# Reading a minibinder's interface with a pyridoxamine 5'-phosphate oxidase family protein

The binder covers a surface where a helix lies beside aromatic-rich strands and a loop, bordered by acidic residues and arginines. This patch belongs to a pyridoxamine 5'-phosphate oxidase family protein from Aeromicrobium endophyticum. All structures and binding effects here are computer predictions, not measurements.

Target: MPHCEGPIPRRMGPLLLPGHLRACCASRPWRYPGPMNAFFSDGAARLDEAECLELLDTASVGRMAFVIEGRQHLLPINYVVHDSVVHVRTADGTSFSKLAQGTDVVFEVDYHDDVFRWGWSVTVHGAIRRVDDPAVLAHLQTIRRPQAWAAGERTIVLAVEPDEIAGRRVRLRD

Starting binder, 71 residues: MLTREEAERLIEEVDRKASKGYPVWELISALVAYYVDTRDEEIKRAIRDVLERIKKKGARIMVEAYMEFLE

Here is the predicted structure of the unmutated complex.
């Protein structure tokens, strides 16, 4: 057999959690695959907006794509979903802090499990809004305490006002 | 392999973290990994009970996917 030695890997030693997406032999091919081919899109199903929001709630890190002065950026960031809207907290002086109100962005989260050969992805297209409402800011500080949402000087909270939320679930049979 | 008592404490800790609003995808993955490894039917039941609680708190899609894979 090429890379895996059965339906469930043998004892993997110190690699105890498949959520880290530690794929065995995943780096063998060097050719760039097409966008969805590397994601095992066989058996893909479209997710509706409520399903996408549910899946976003299971994670804490996503990526945001944006353009500043003609240059594309794609950077990881911690997020929470509040009232069905993605919120991020960033420090003053970061690339995220330079995003003007109304700037088009794309936010993405994905998950895949190499052992059970399934995963999902969610993409949010939208525009940046600065969050200034003290009640919203206070509520966000209660989420996932005492972590990145704790109060601090020089932090900025941004929301991604969505114009499209889309997602896919992929399941591969053995 | 964990003893029964060690496994019960791990499951309780995952349950507590899920109830405190920790991101659940890693918690689900840890429970599923141990579910596959253990032969202890009481532990499997305890894991299923925690997965059901996580599902009811809003992680339906992920829990149902794993439960389908496990039977």
């Amino acid at each position: 057999m090429p890379h895996c030695e059965g339906p469930i890997p043998r004892r993997m030693g110190p690699l105890l959690l498949p959520g880290h997406l530690r794929a065995c032999c995943a780096s063998r091919p060097w050719r760039y695959p097409g966008p969805m081919n590397a994601f095992f899109s066989d058996g893909a199903a479209r997710l509706d907006e409520a399903e996408c929001l549910e899946l976003l709630d299971t994670a804490s890190v996503g990526r945001m794509a944006f353009v500043i002065e003609g240059r594309q950026h794609l950077l990881p960031i911690n997020y929470v979903v509040h009232d069905s809207v993605v919120h991020v907290r960033t420090a003053d002086g970061t690339s995220f802090s330079k995003l003007a109100q109304g700037t088009d962005v794309v936010f993405e989260v994905d998950y895949h499990d190499d052992v059970f050969r399934w995963g999902w992805s969610v993409t949010v297209h939208g525009a940046i809004r600065r969050v200034d409402d003290p009640a919203v800011l206070a509520h966000l500080q209660t989420i996932r305490r005492p972590q990145a949402w704790a109060a601090g000087e020089r932090t900025i909270v941004l929301a991604v006002e969505p114009d499209e939320i889309a997602g896919r679930r992929v399941r591969l049979r053995d | 392999m964990l003893t029964r008592e060690e496994a019960e404490r791990l499951i309780e800790e995952v349950d507590r973290k899920a109830s405190k609003g920790y991101p659940v995808w890693e918690l689900i993955s840890a429970l599923v990994a141990y579910y596959v490894d253990t032969r202890d039917e009481e532990i499997k039941r305890a894991i299923r009970d925690v997965l059901e609680r996580i599902k009811k708190k809003g992680a339906r899609i992920m829990v149902e996917a794993y439960m389908e894979f496990l039977e």

Each variant mutates the binder, starting from the best design so far, and is compared with that design. Mutations carry forward only where stated.

## Helix 4 and the aromatic patch

Binder Met62 rests against target Thr58, Tyr111 and Trp118. What does M62Y do?

Result: The variant ranks far worse. The tyrosine adds contacts with target Leu55 and Trp120, but the binder shifts and its Pro23 and Val24 lose interactions. The ring probably fits only by displacing the binder.

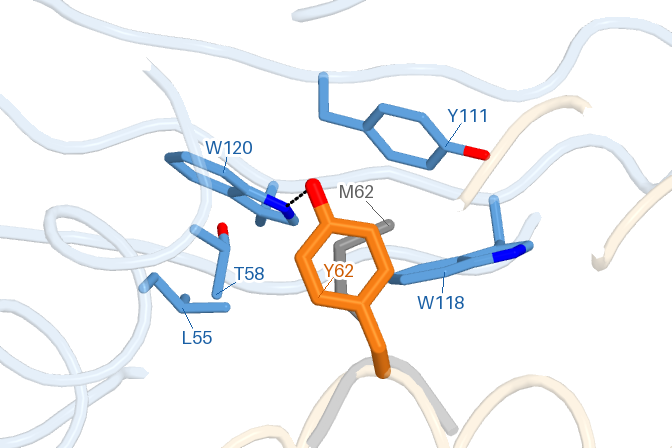
M62Y, old side chain gray and new orange, with target Leu55, Thr58, Tyr111, Trp118 and Trp120 in blue. Throughout, dashed lines are the polar contacts of just the one model drawn; only those that persist from model to model count as bonds in the text.

Binder Tyr66 hydrogen-bonds to target Tyr111, Asp113 and Trp118 and touches Phe116, while binder Glu26 has no steady partner. How does E26Y/Y66A fare?

Result: It is predicted to be severely damaging, and no reliable binding arrangement emerges. Losing the ring and hydroxyl at position 66 is a plausible cause, though neither mutation is isolated.

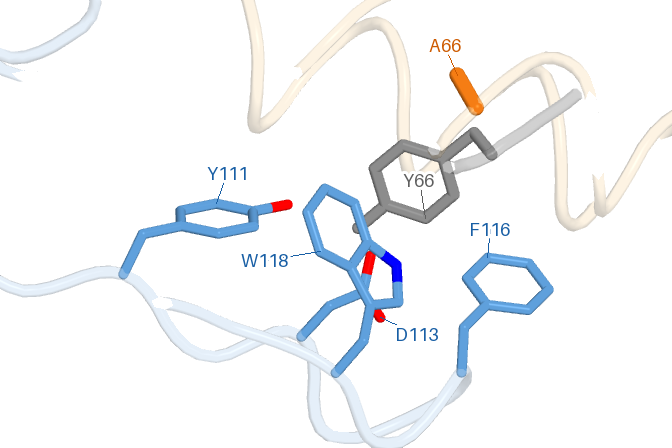
Y66A with target Tyr111, Asp113, Phe116 and Trp118.

Binder Phe69 lies against target Phe116, Trp118 and Arg171. What follows from F69D?

Result: A weaker binder is expected. The aspartate still touches target Phe116 and gains a salt bridge to Arg173, which apparently cannot replace the ring's broad packing.

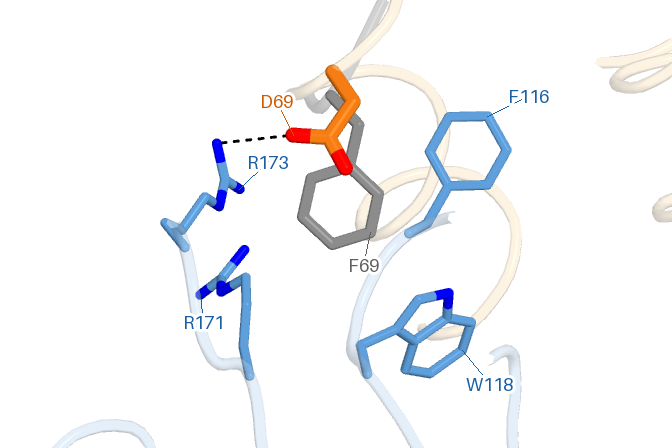
F69D beside target Phe116, Trp118, Arg171 and Arg173.

Binder Arg60 pairs with target Glu51 and bonds through its backbone to Glu54. What happens with R60H/Y66E, which also replaces the hydrogen-bonding tyrosine?

Result: This variant is far inferior by the score, and its placement is uncertain. A glutamate near target Asp113 may be repelled, and losing the arginine could also matter.

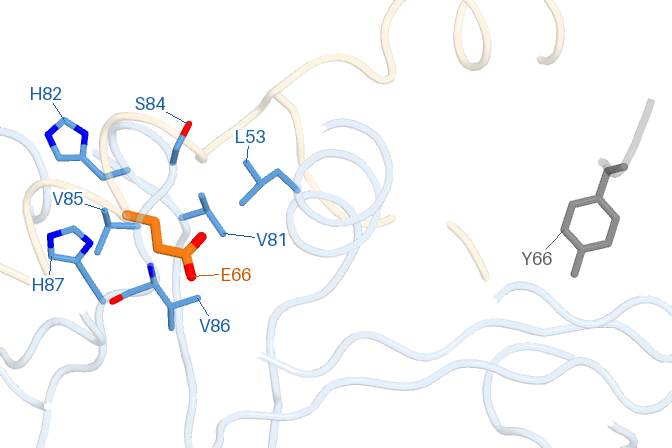
Y66E, laid onto the earlier design's pose, with target residues including Leu53, Val81, His82 and His87.

Binder Ser29, like Tyr66, hydrogen-bonds to target Tyr111. How does S29D/Y66M rank?

Result: Far worse, with no trustworthy model of the complex. Methionine lacks the tyrosine's hydroxyl, and aspartate brings negative charge near target Asp113; either could be responsible.

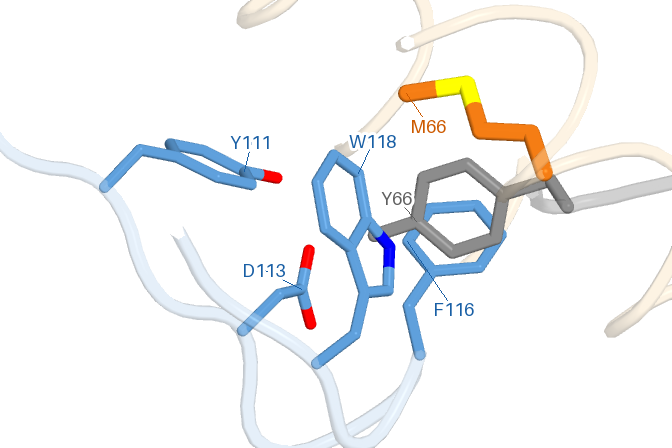
Y66M among target Tyr111, Asp113, Phe116 and Trp118.

Binder Ala33 makes no steady contact, whereas Phe69 meets target Phe116, Trp118 and Arg171. What does A33E/F69N do?

Result: It is expected to be a much weaker binder. The glutamate finds no partner, and the asparagine reaches only target Phe116. As with F69D, binder Tyr66 loses its bond to target Trp118, suggesting that the phenylalanine also supports its neighbour.

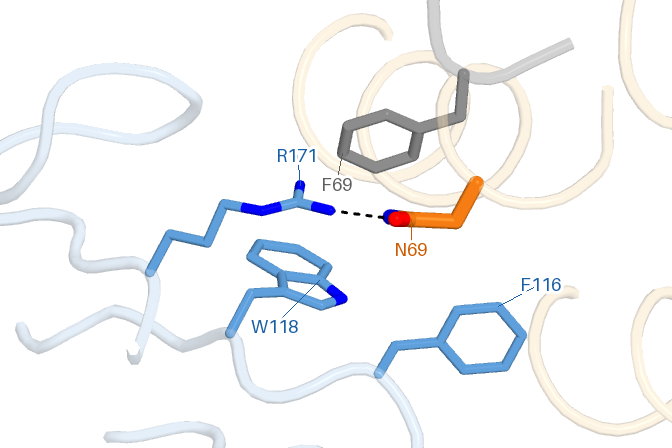
F69N with target Phe116, Trp118 and Arg171.

## Helix 4, its core and its charged borders

Binder Gly58 grazes target Glu54, and binder Glu68 forms a salt bridge with target Arg171. What comes of G58K/E68Q?

Result: The pair is predicted to be tolerated, ranking about the same. That bridge disappears, but the binder shifts and its Arg60 forms one with target Glu54, perhaps compensating.

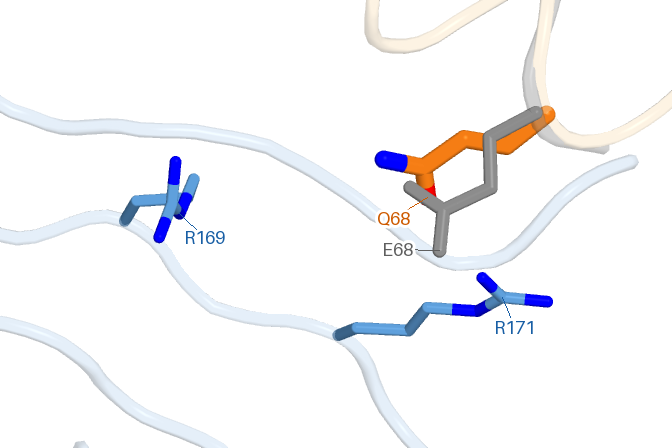
E68Q near target Arg169 and Arg171.

Binder Met62 and Ala65 both touch target Trp118, the methionine also reaching Thr58 and Tyr111. How does M62L/A65G fare?

Result: It ranks far worse. The leucine misses target Tyr111, and the glycine trades packing for a backbone hydrogen bond to target Arg171. Poorer filling and a more flexible helix may both contribute.

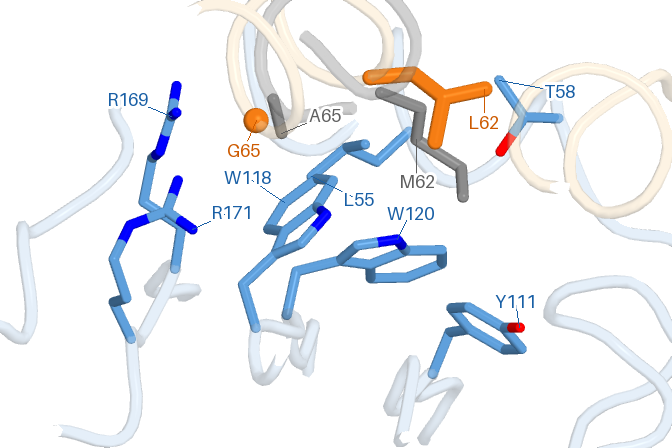
M62L/A65G with target residues including Thr58, Tyr111, Trp118 and Arg171.

Binder Ile61 sits against target Glu51, Glu54 and Leu55, while binder Ala30 has no steady contact. What is the effect of A30G/I61L?

Result: The variant is inferior by the score. Leucine keeps the same partners, but the binder moves and its Arg60 loses the bridge to target Glu51. Altered branching, or glycine loosening helix 2, might explain this.

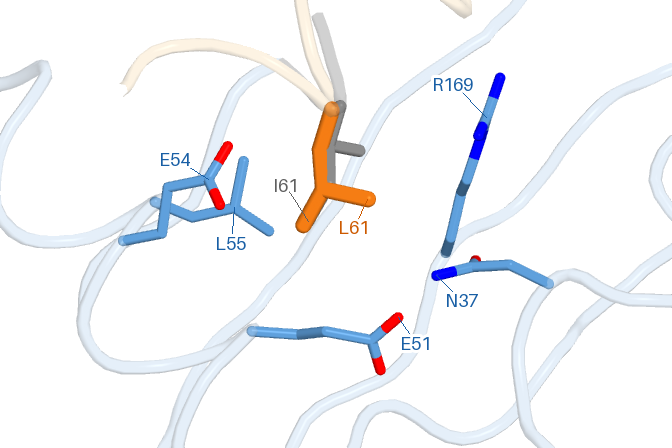
I61L with target residues including Glu51, Glu54 and Leu55.

Binder Tyr66 and Phe69 both lean on target Phe116 and Trp118. What does Y66H/F69Y do?

Result: A much weaker binder is expected, with no dependable placement. Histidine may be too short to reproduce the tyrosine's hydrogen bonds, though the added hydroxyl at position 69 could also interfere.

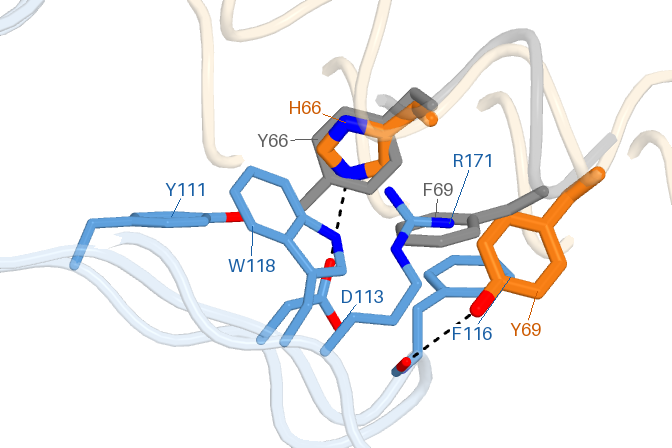
Y66H/F69Y with target Tyr111, Asp113, Phe116, Trp118 and Arg171.

What if I61A alone shortens the binder side chain facing target Glu51, Glu54 and Leu55?

Result: The ranking is essentially unchanged. Alanine touches only target Leu55, but binder Met62 now reaches target Leu55 and Trp120 as the complex shifts, possibly offsetting the loss.

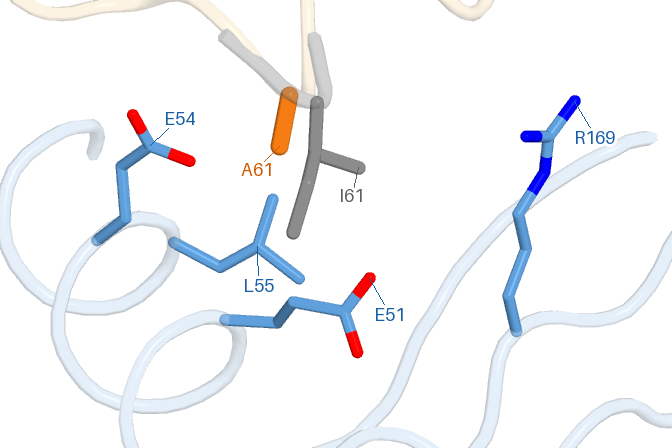
I61A beside target Glu51, Glu54, Leu55 and Arg169.

## The surface around target Tyr111

Binder Trp25 covers target Thr58, Ala59, Tyr111 and Trp120, and binder Ala65 touches target Trp118. How does W25S/A65E perform?

Result: It is predicted to be strongly damaging, despite new salt bridges from the glutamate to target Arg169 and Arg171. The serine contacts only target Thr58. A larger, charged group beside target Trp118, perhaps combined with the lost packing, may outweigh the gains.

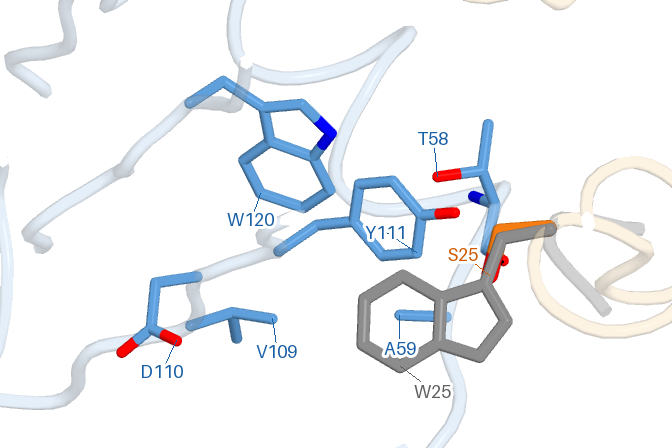
W25S with target residues including Thr58, Ala59, Tyr111 and Trp120.

What about W25S/A33V, which replaces the same tryptophan along with a binder alanine lacking steady contacts?

Result: It ranks about the same. Serine touches target Thr58 and Tyr111, valine grazes Phe116, and binder Met62 gains target Leu55 and Trp120. The tryptophan seems replaceable here, which casts suspicion on A65E in the previous variant without isolating it.

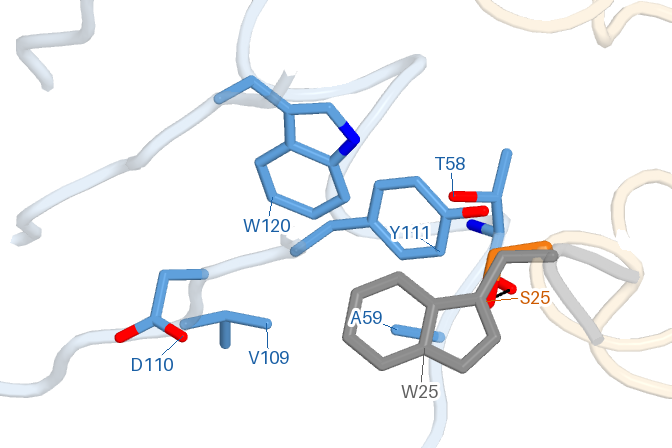
W25S near target Thr58, Ala59, Tyr111 and Trp120.

Binder Glu26 has no lasting contact with the target. What does E26H do?

Result: The variant is expected to be a stronger binder and becomes the best design so far. Histidine rests on target Tyr111. The binder shifts, losing backbone-to-backbone bonds with target Thr58, while its Ser29 bonds to target Asp113 and its Ala33 meets target Phe116. Ring packing and less negative charge near an acidic surface may both help.

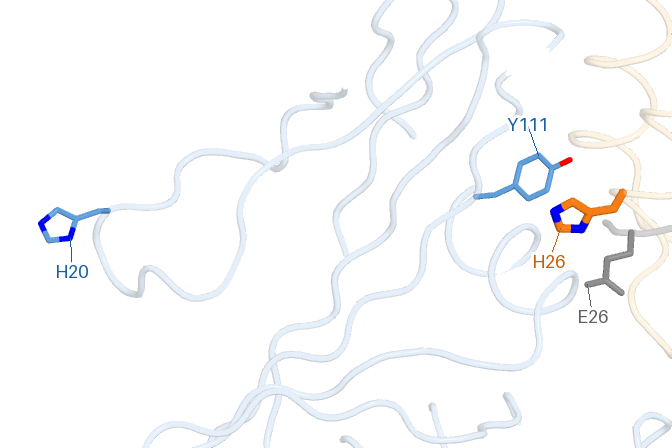
E26H with target His20 and Tyr111.

With E26H carried forward, binder Met62 touches target Leu55, Thr58, Tyr111, Trp118 and Trp120. How does M62I fare?

Result: It ranks far worse. Isoleucine misses target Tyr111 and Trp120, probably because its branched chain lacks methionine's reach.

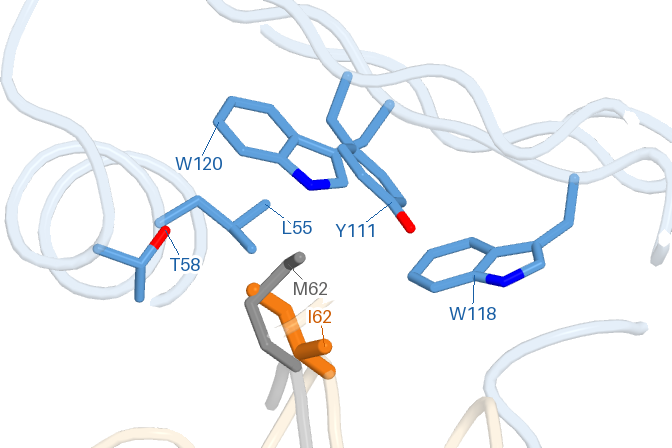
M62I with target Leu55, Thr58, Tyr111, Trp118 and Trp120.

Neither binder Leu27 in helix 2 nor Ile54 in helix 3 steadily touches the target. What follows from L27E/I54L?

Result: The pair is predicted to be advantageous and joins E26H in the best design so far. The backbone of binder Trp25 gains a hydrogen bond to target Tyr111, but neither new residue finds a steady partner, so contacts leave the gain largely unexplained.

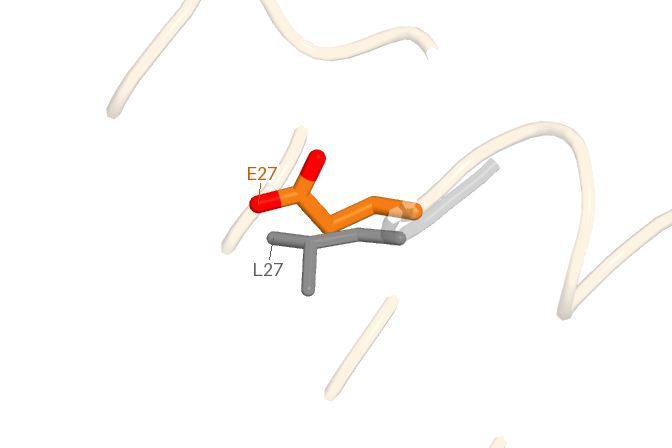
L27E, with no target residue close enough to be drawn.

In this updated design, binder Met62 keeps the same target partners. What does M62I do now?

Result: It is again far inferior by the score. Isoleucine once more fails to reach target Tyr111 and Trp120, supporting the inference that this pocket suits a long, flexible chain.

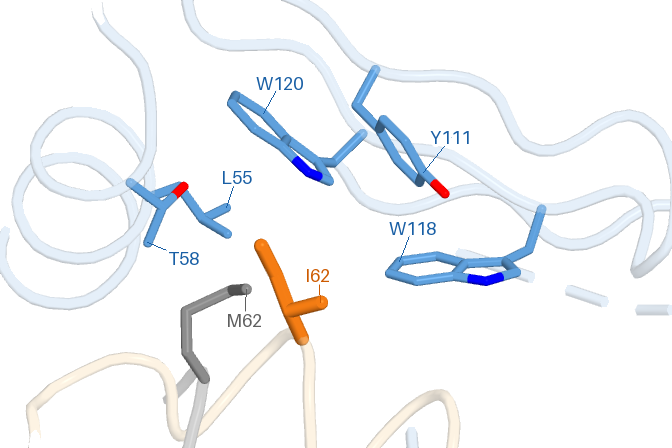
M62I among target Leu55, Thr58, Tyr111, Trp118 and Trp120.

## The whole interface

The overall best design carries E26H/L27E/I54L. It ranks far better than the start, and its interface is confidently predicted.

Final binder: MLTREEAERLIEEVDRKASKGYPVWHEISALVAYYVDTRDEEIKRAIRDVLERLKKKGARIMVEAYMEFLE

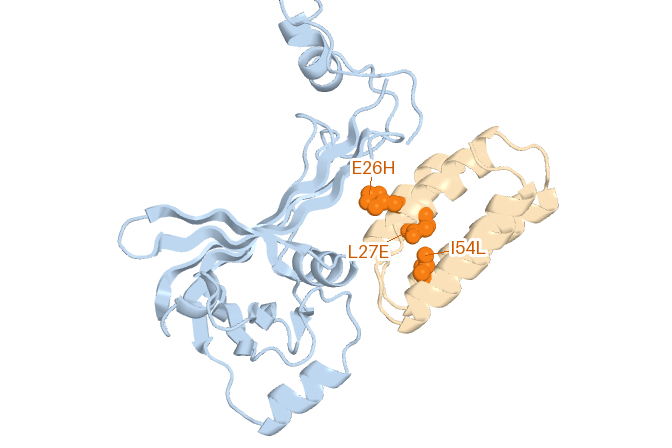
The final complex, target pale blue and binder pale orange, with side chains that differ from the start as orange spheres.

The predictions favor an interface carried by binder helix 4: flexible Met62 between the target's helix and aromatic residues, Tyr66 hydrogen-bonding to target Tyr111 and Asp113, and Phe69 against target Phe116 and Trp118. The case for Tyr66, and for small Ala65, rests on paired mutations. Histidine is favored over glutamate at binder position 26, although its contact with target Tyr111 is not a steady feature of the final model. Binder positions 25, 61 and 68 tolerate some substitutions.

The predictions disfavor branched or bulky replacements at position 62, small polar residues at 69, and trading contact with the aromatic patch for salt bridges at its rim.